The target was the chloroplast small ribosomal subunit protein uS19c from Pentapetalae, and the sequence used may represent one domain of it. Its binding site consisted mainly of β-strands and adjoining loops, with a helix contributing, and combined hydrophobic side chains with charged residues and accessible backbone groups.

Target sequence: MTRSLKKNPFVANHLLRKINKLNTKAEKDIIITWSRASTIIPTMIGHTIAIHNGKEHLPIYITDRMVGHKLGEFSPTLNFRGHAKNDNRSRR

The binder was a 116-residue nanobody (VHH) with this starting sequence: QLQLVESGGGLVQAGGSMRLSCAASGSIGGYYIGWHRQAPGKQRELVAAILDERTGYDDSVKGRFTISRDNTKNTVYLQMNSLKVEDTAVYYCARGRPRYLYYDYWGQGTQVTVSS

Backbone model:
Amino acid sequence: MTRSLKKNPFVANHLLRKINKLNTKAEKDIIITWSRASTIIPTMIGHTIAIHNGKEHLPIYITDRMVGHKLGEFSPTLNFRGHAKNDNRSRR
Amino acid sequence: QLQLVESGGGLVQAGGSMRLSCAASGSIGGYYIGWHRQAPGKQRELVAAILDERTGYDDSVKGRFTISRDNTKNTVYLQMNSLKVEDTAVYYCARGRPRYLYYDYWGQGTQVTVSS
């Protein structure tokens, strides 16, 4: 069992507001953000969030196993452009 | 091989409206479709996206742009209202698969120029 060591996870205010608004409406609209530093929290599960990687925004479907990680970890910069996958059949 | 062709761009005065079309040579249902733009010297940015009934907008265009699609024509539209000079860019549509973190097809782009 792996525990998060983060005490105060950062979530950009505009991103948190968008997520809360969609959850209140029970909607799964696509969220576009530039905030690579935001931490994935449980209320984000099931949403599709598009994150900029320095070249373009890439869509990321948020699963429960991603909670505690930063959004930017799933939209890597140019150094790792070929390895970012959101396929649950992949153990990667 | 699927082709994406953008059309509808051109010159428009600030405050005006324009509708872009992204015609696909194959099915778009169930795919993630995004309108991206790139102004000179700037990074390419996603301004609107659609996946089935779900849509999303960048804050810079929220309330002004509307993305929609017609699956029978395999076409995605971007209605742009209240245009600003800052909206000047080449607009591209791109298709991606919901499960994968990349776009498999890009259009060649259509120029939108907003004059003051």

Residues were numbered sequentially along each chain, without an antibody numbering scheme. All structures and effects on binding were computed, and none was measured. Each variant was made from and compared with the best design up to that point, termed the parent sequence.

In the starting model, the binder used its framework as well as its complementarity-determining regions (CDRs). Framework residues Gln43 to Leu46 lay against target Ile32, Trp34, His52, Gly54 and His57, and binder Asp59 formed a salt bridge with target Lys18. CDR1 and CDR2 converged on target Ile30, while CDR3 ran alongside target Glu56 to Ile60.

The first variant combined Tyr32Thr in CDR1, Arg54Gly in CDR2 and Tyr102Phe in CDR3. Tyr32 had rested on target Ile30 and Pro59, Arg54 had lain against target Lys28, and Tyr102 had grazed target Leu58. Together the edits were predicted to impair binding, and they were dropped. Thr32 kept only a faint contact with target Ile30, Gly54 skimmed target Lys28 to Ile30, and Phe102 remained peripheral. Although binder Leu51 gained packing against target Ile30 and binder Thr55 a backbone hydrogen bond to target Asp29, the smaller residues plausibly left too much surface uncovered. No single edit could be blamed.

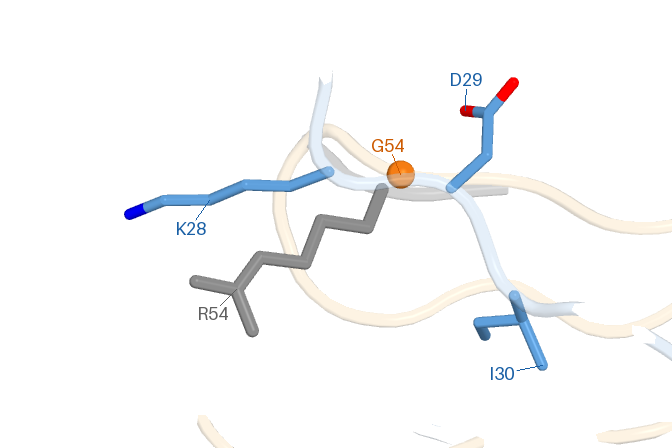
Arg54Gly beside target Lys28, Asp29 and Ile30, with the old side chain in gray, the new residue in orange and target residues in blue. Here and below, any dashes link polar atoms that lie close in one sampled model; the text follows the consensus of the predictions, so the two can differ.

Arg54Gln, made alone, exchanged the charged side chain next to target Lys28 for a neutral amide. Predicted affinity was essentially unchanged, and the parent sequence was retained. Gln54 lay against target Lys28, Asp29 and Ile30, and binder Thr55 again gained a backbone hydrogen bond to target Asp29. The positive charge therefore seemed dispensable, and the added contacts with this loop brought no evident benefit.

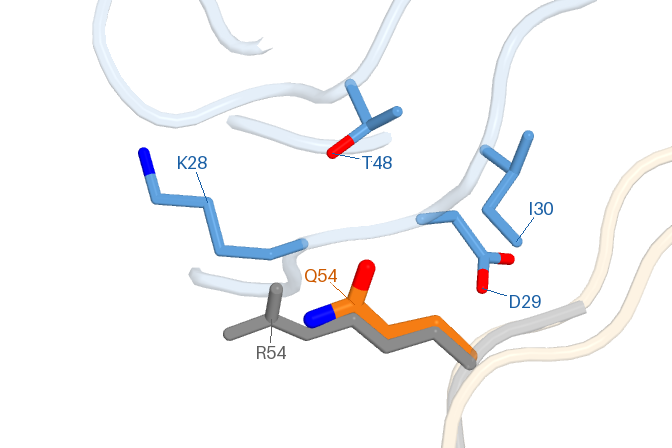
Arg54Gln with target Lys28, Asp29, Ile30 and Thr48.

The next variant carried Gly56Met in CDR2 with Arg99Gln and Tyr103His in CDR3. Gly56 had brushed target Ile30 and Ile32, Arg99 had lacked a persistent partner, and Tyr103 had covered target Glu56 to Pro59 while hydrogen bonding to the backbone of target His57. Predicted binding was far weaker, and none of the edits was kept. The binder could not be placed reliably, so no new contacts could be assigned. Crowding by methionine in a space previously occupied by glycine was one possible cause, but the effects of the edits were not separable.

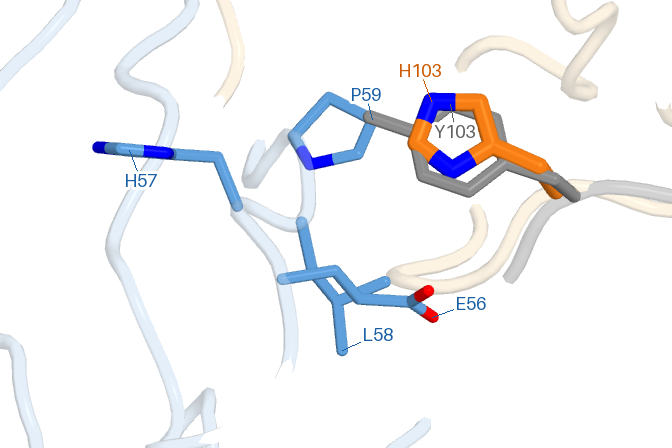
Tyr103His, overlaid on the parent's pose, with target Glu56, His57, Leu58 and Pro59.

Tyr32Arg replaced the CDR1 ring that spanned target Ile30 and Pro59 with a flexible, positively charged side chain. This edit was expected to hurt binding and was set aside. Arg32 still reached target Pro59 but no longer packed against target Ile30, and binder Tyr103 lost its packing with target Leu58. Binder Arg54 gained contacts with target Lys28 and Asp29, apparently without compensating. A charged group was probably a poor substitute for an aromatic face over these nonpolar residues.

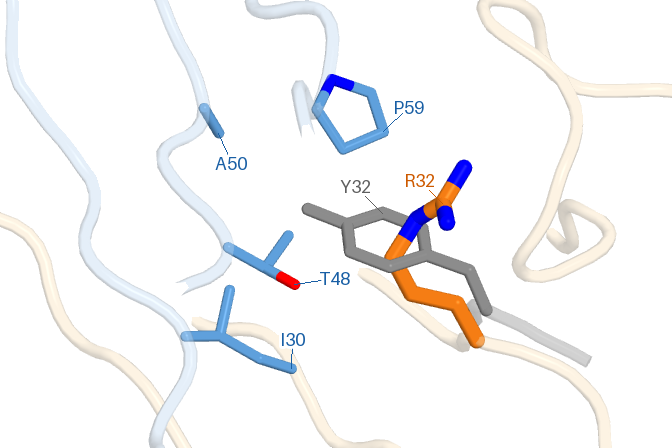
Tyr32Arg with target Ile30, Thr48, Ala50 and Pro59.

Glu53Leu altered a CDR2 residue that had made no sustained contact with the target. The edit was predicted to be tolerated but offered no advantage, so the parent sequence stood. Leu53 likewise found no steady partner, which probably explained why exchanging an acid for a hydrophobic group mattered so little.

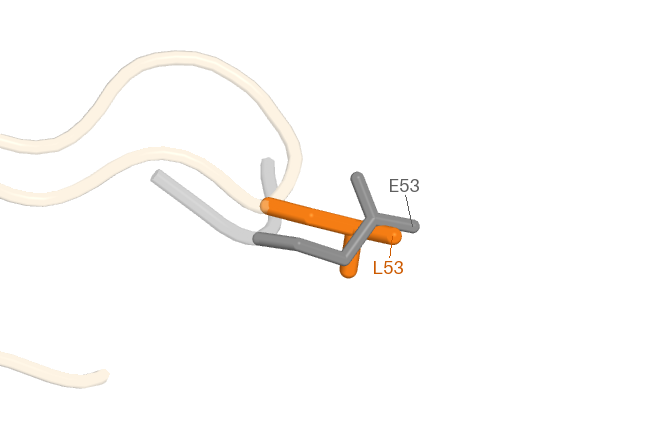
Glu53Leu, with no target residue near enough to be drawn.

Three consecutive CDR2 residues were changed by Gly56Met, Tyr57Gln and Asp58Ile. Gly56 and Tyr57 had both been in marginal contact with target Ile30 and Ile32, and Asp58 had formed a hydrogen bond with target Trp34. Predicted affinity decreased sharply, and the variant was discarded. No dependable model of the complex emerged. Isoleucine could not supply the aspartate's side-chain hydrogen bonding, but suspicion also fell on Gly56Met, which was shared with the earlier variant that had fared this poorly.

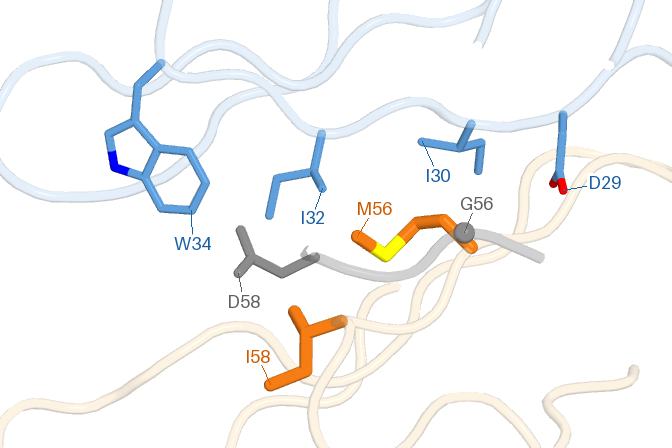
Gly56Met and Asp58Ile with target Asp29, Ile30, Ile32 and Trp34.

The single edit Gly56Asn placed a modest polar side chain where glycine had lightly touched target Ile30 and Ile32. It was predicted to be severely damaging and was not carried forward. Again the binder's placement was uncertain, showing that a change at this position alone could disrupt the modelled complex. Glycine may have been needed because it left room for the target isoleucines, or because it allowed a backbone conformation unfavorable to other residues.

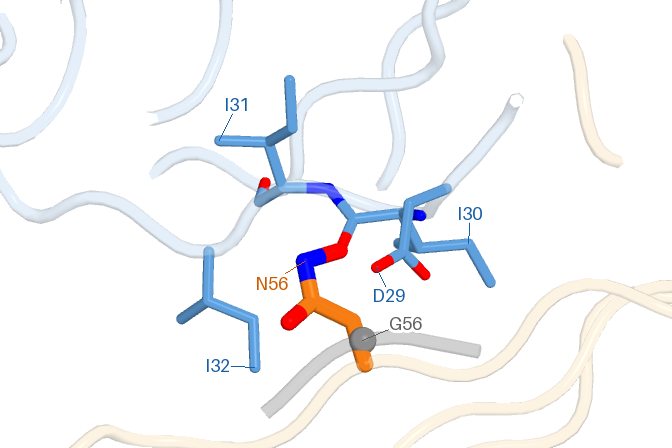
Gly56Asn with target Asp29, Ile30, Ile31 and Ile32.

Another variant joined Tyr32Phe in CDR1 to Arg99Gly and Leu101Gly in CDR3. In the parent sequence, Tyr32 contacted target Ile30 and Pro59, Arg99 had no stable contact, and Leu101 leaned on target Ile60. Predicted binding was stronger, and this variant became the parent sequence. Phe32 preserved the ring's contacts and added target Thr48. Gly99 lightly touched target Pro59 to Tyr61, Gly101 skirted target Leu58 to Ile60 and Pro76, and binder Thr55 gained a backbone hydrogen bond to target Asp29. Losing the hydroxyl may have seated the ring better, and the glycines may have let CDR3 approach the target strand, but the gain could be assigned only to the set.

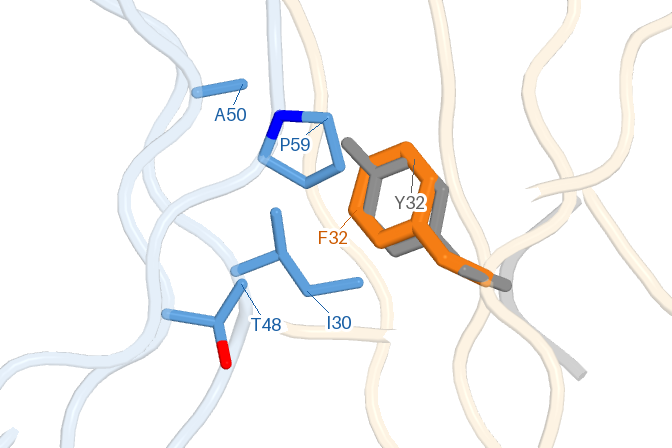
Tyr32Phe with target Ile30, Thr48, Ala50 and Pro59.

Tyr103Asn shortened a CDR3 residue that now lay across target His57, Leu58 and Pro59 and hydrogen bonded to the backbone of target His57. Predicted binding stayed about the same, and tyrosine was kept. Asn103 maintained the hydrogen bond without the packing, while the bonds from binder Thr55 to target Asp29 and from binder Asp58 to target Trp34 disappeared. In this background the ring appeared nonessential, perhaps because the bond to the target backbone sufficed.

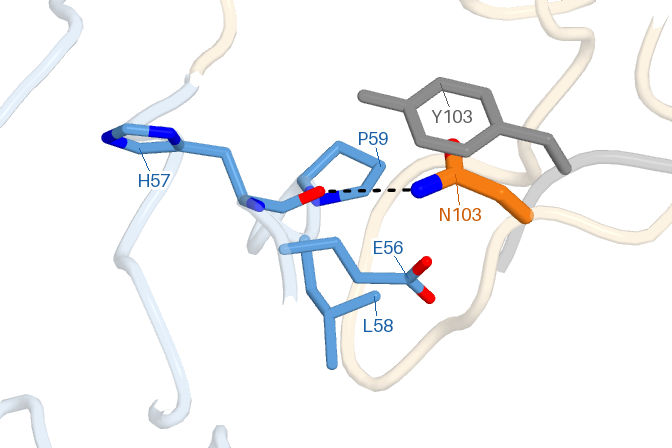
Tyr103Asn with target Glu56, His57, Leu58 and Pro59.

Phe32Ile substituted a branched aliphatic side chain for the ring resting on target Ile30, Thr48 and Pro59. Predicted affinity decreased, leaving the parent sequence in place. Ile32 retained target Ile30 and Pro59 but lost target Thr48, and a new main-chain hydrogen bond linked binder Gly101 to target Pro59. Hydrophobicity alone seemed insufficient, and the broader, flatter ring probably fitted this surface better.

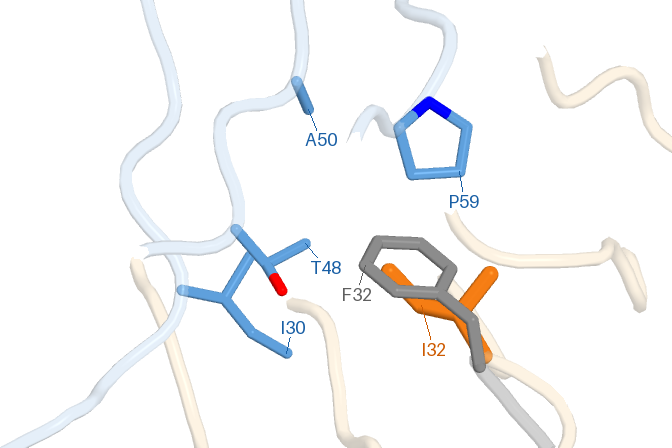
Phe32Ile with target Ile30, Thr48, Ala50 and Pro59.

At the same position, Phe32Lys introduced an amine where phenylalanine had met target Ile30, Thr48 and Pro59. The edit was predicted to impair binding greatly and was rejected. With no trustworthy bound arrangement, the reason could only be inferred, but burying a charge against a largely nonpolar patch would be costly. This agreed with the earlier result for arginine.

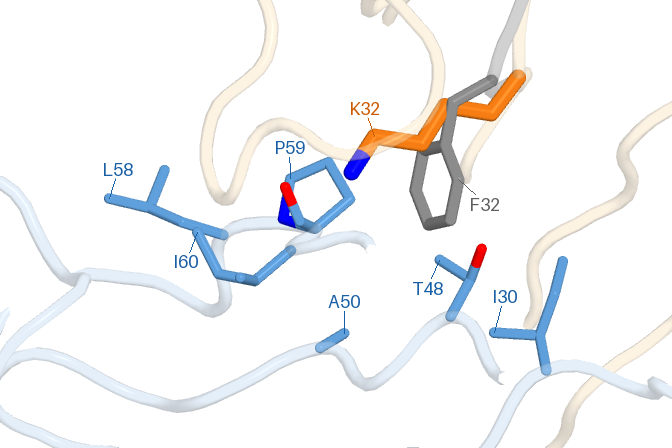
Phe32Lys, overlaid on the parent's pose, with target Ile30, Thr48, Ala50 and Leu58 to Ile60.

Gly56Leu put a hydrophobic side chain at the CDR2 position bordering target Ile30 and Ile32. Much weaker binding was predicted, and glycine was retained. The complex again could not be modelled with confidence. Since leucine and asparagine both fared badly, the constraint probably concerned space or backbone geometry more than polarity.

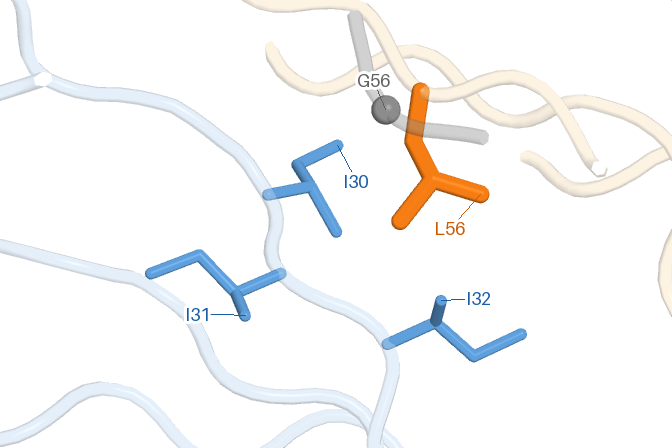
Gly56Leu with target Ile30, Ile31 and Ile32.

Leu51Ile moved the branch point of a CDR2 side chain that had only grazed target Ile30 and Thr48. It was predicted to improve binding and was incorporated into the parent sequence. Ile51 packed against target Ile30, and binder Pro98 in CDR3 gained packing with target Pro59 and Ile60. With size and polarity almost unchanged, a better fit of shape was the likely reason, possibly accompanied by a small shift in how the binder sat.

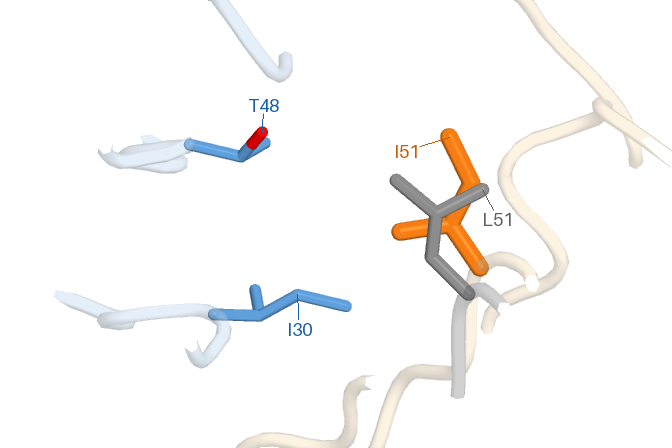
Leu51Ile with target Ile30 and Thr48.

Pro98Ile changed the CDR3 residue lying on target Thr48, Pro59, Ile60 and Tyr61. Predicted affinity increased, and the edit was carried forward. Ile98 engaged the same target residues, while binder Phe32 lost its packing with target Thr48, so the contacts alone did not explain the gain. Isoleucine may have filled the space more fully, or removing proline may have relaxed the loop backbone.

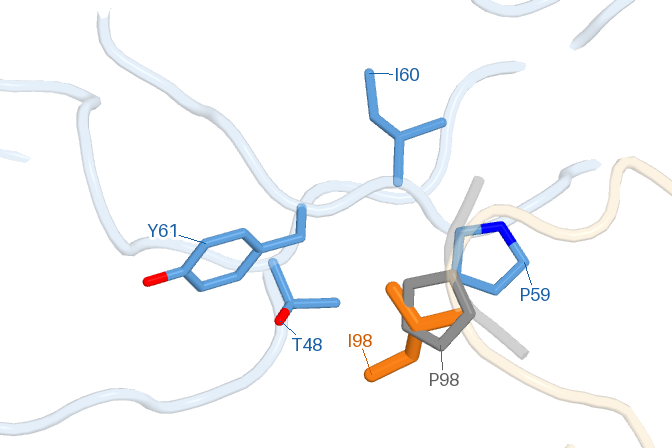
Pro98Ile with target Thr48, Pro59, Ile60 and Tyr61.

Thr55Val swapped a hydroxyl for a methyl group in a CDR2 residue whose main chain hydrogen bonded to that of target Ile30. The edit was expected neither to help nor to hurt binding appreciably and was not adopted. Val55 kept the bond, and binder Arg54 gained one to the backbone of target Lys28. An interaction between backbones was presumably insensitive to an exchange of similarly shaped side chains.

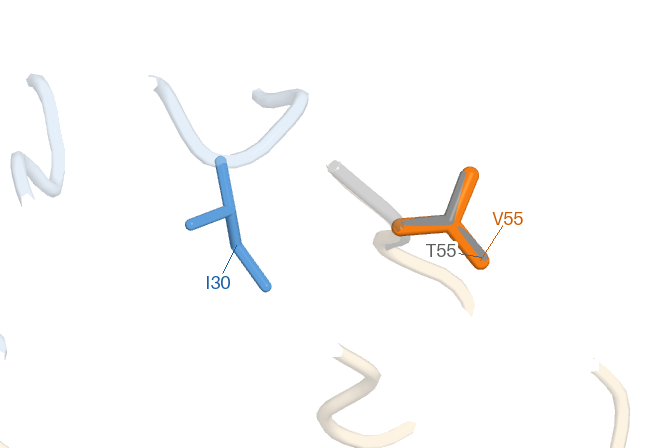
Thr55Val with target Ile30.

Arg54Glu reversed the charge of the CDR2 residue that lay against target Lys28 and, in this parent sequence, hydrogen bonded to target Thr48. There was little change in predicted affinity, and arginine remained. Glu54 contacted target Lys28 and Ile30 without the bond to target Thr48, and binder Asp58 lost its bond to target Trp34. The similar results for arginine, glutamine and glutamate suggested that charge mattered little here, despite the neighboring target lysine.

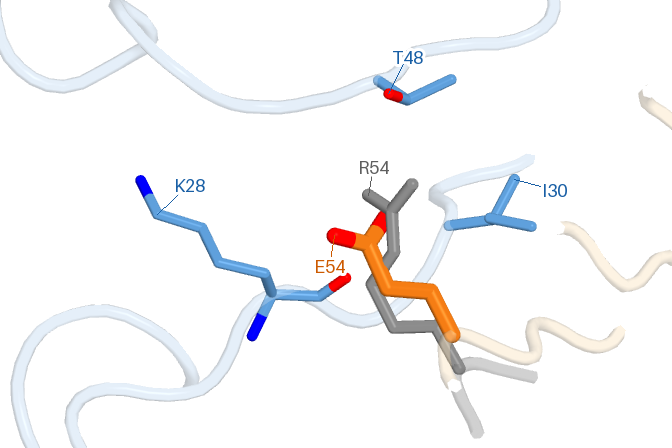
Arg54Glu with target Lys28, Ile30 and Thr48.

The best design overall carried Tyr32Phe, Leu51Ile, Pro98Ile, Arg99Gly and Leu101Gly. Its interface was modelled with confidence, and its predicted binding was far stronger than that of the starting design.

Final sequence: QLQLVESGGGLVQAGGSMRLSCAASGSIGGYFIGWHRQAPGKQRELVAAIIDERTGYDDSVKGRFTISRDNTKNTVYLQMNSLKVEDTAVYYCARGRIGYGYYDYWGQGTQVTVSS

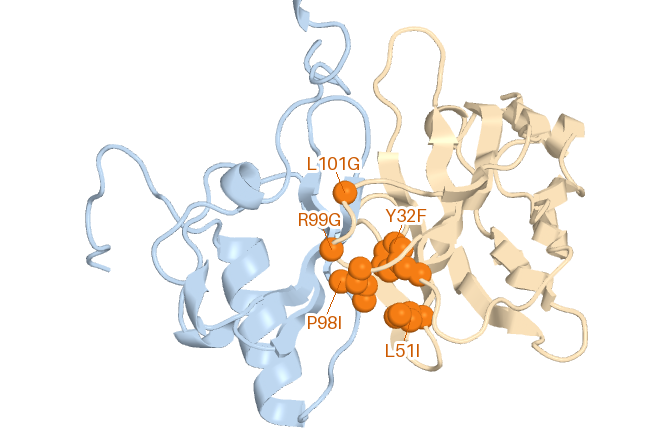
The whole final complex, with the target in pale blue, the binder in pale orange and side chains differing from the start as orange spheres.

Taken together, the predictions favored close nonpolar coverage of target Ile30 and of the surface formed by target Thr48 and Pro59 to Tyr61. On the binder, this meant an aromatic ring at position 32, isoleucine at 51 and 98, and glycine at 56. Glycines at binder positions 99 and 101 were favored as a set with Phe32, and in the final model Gly99 formed a main-chain hydrogen bond with target Pro59. Binder positions 55 and 103 bonded to the backbones of target Ile30 and His57, respectively, and each accepted a replacement that preserved its bond.

The modelled interface also rested on binder Gln43 to Leu46, on binder Ala49 against target Ile30, and on salt bridges from binder Arg44 to target Glu56 and binder Asp59 to target Lys18, although none of these positions was varied. The hydrogen bond from binder Asp58 to target Trp34 could be lost without evident cost, and single edits at binder positions 53 and 54 made little difference. The predictions disfavored a charged or smaller aliphatic residue at binder position 32 and, most consistently, every side chain tried in place of Gly56.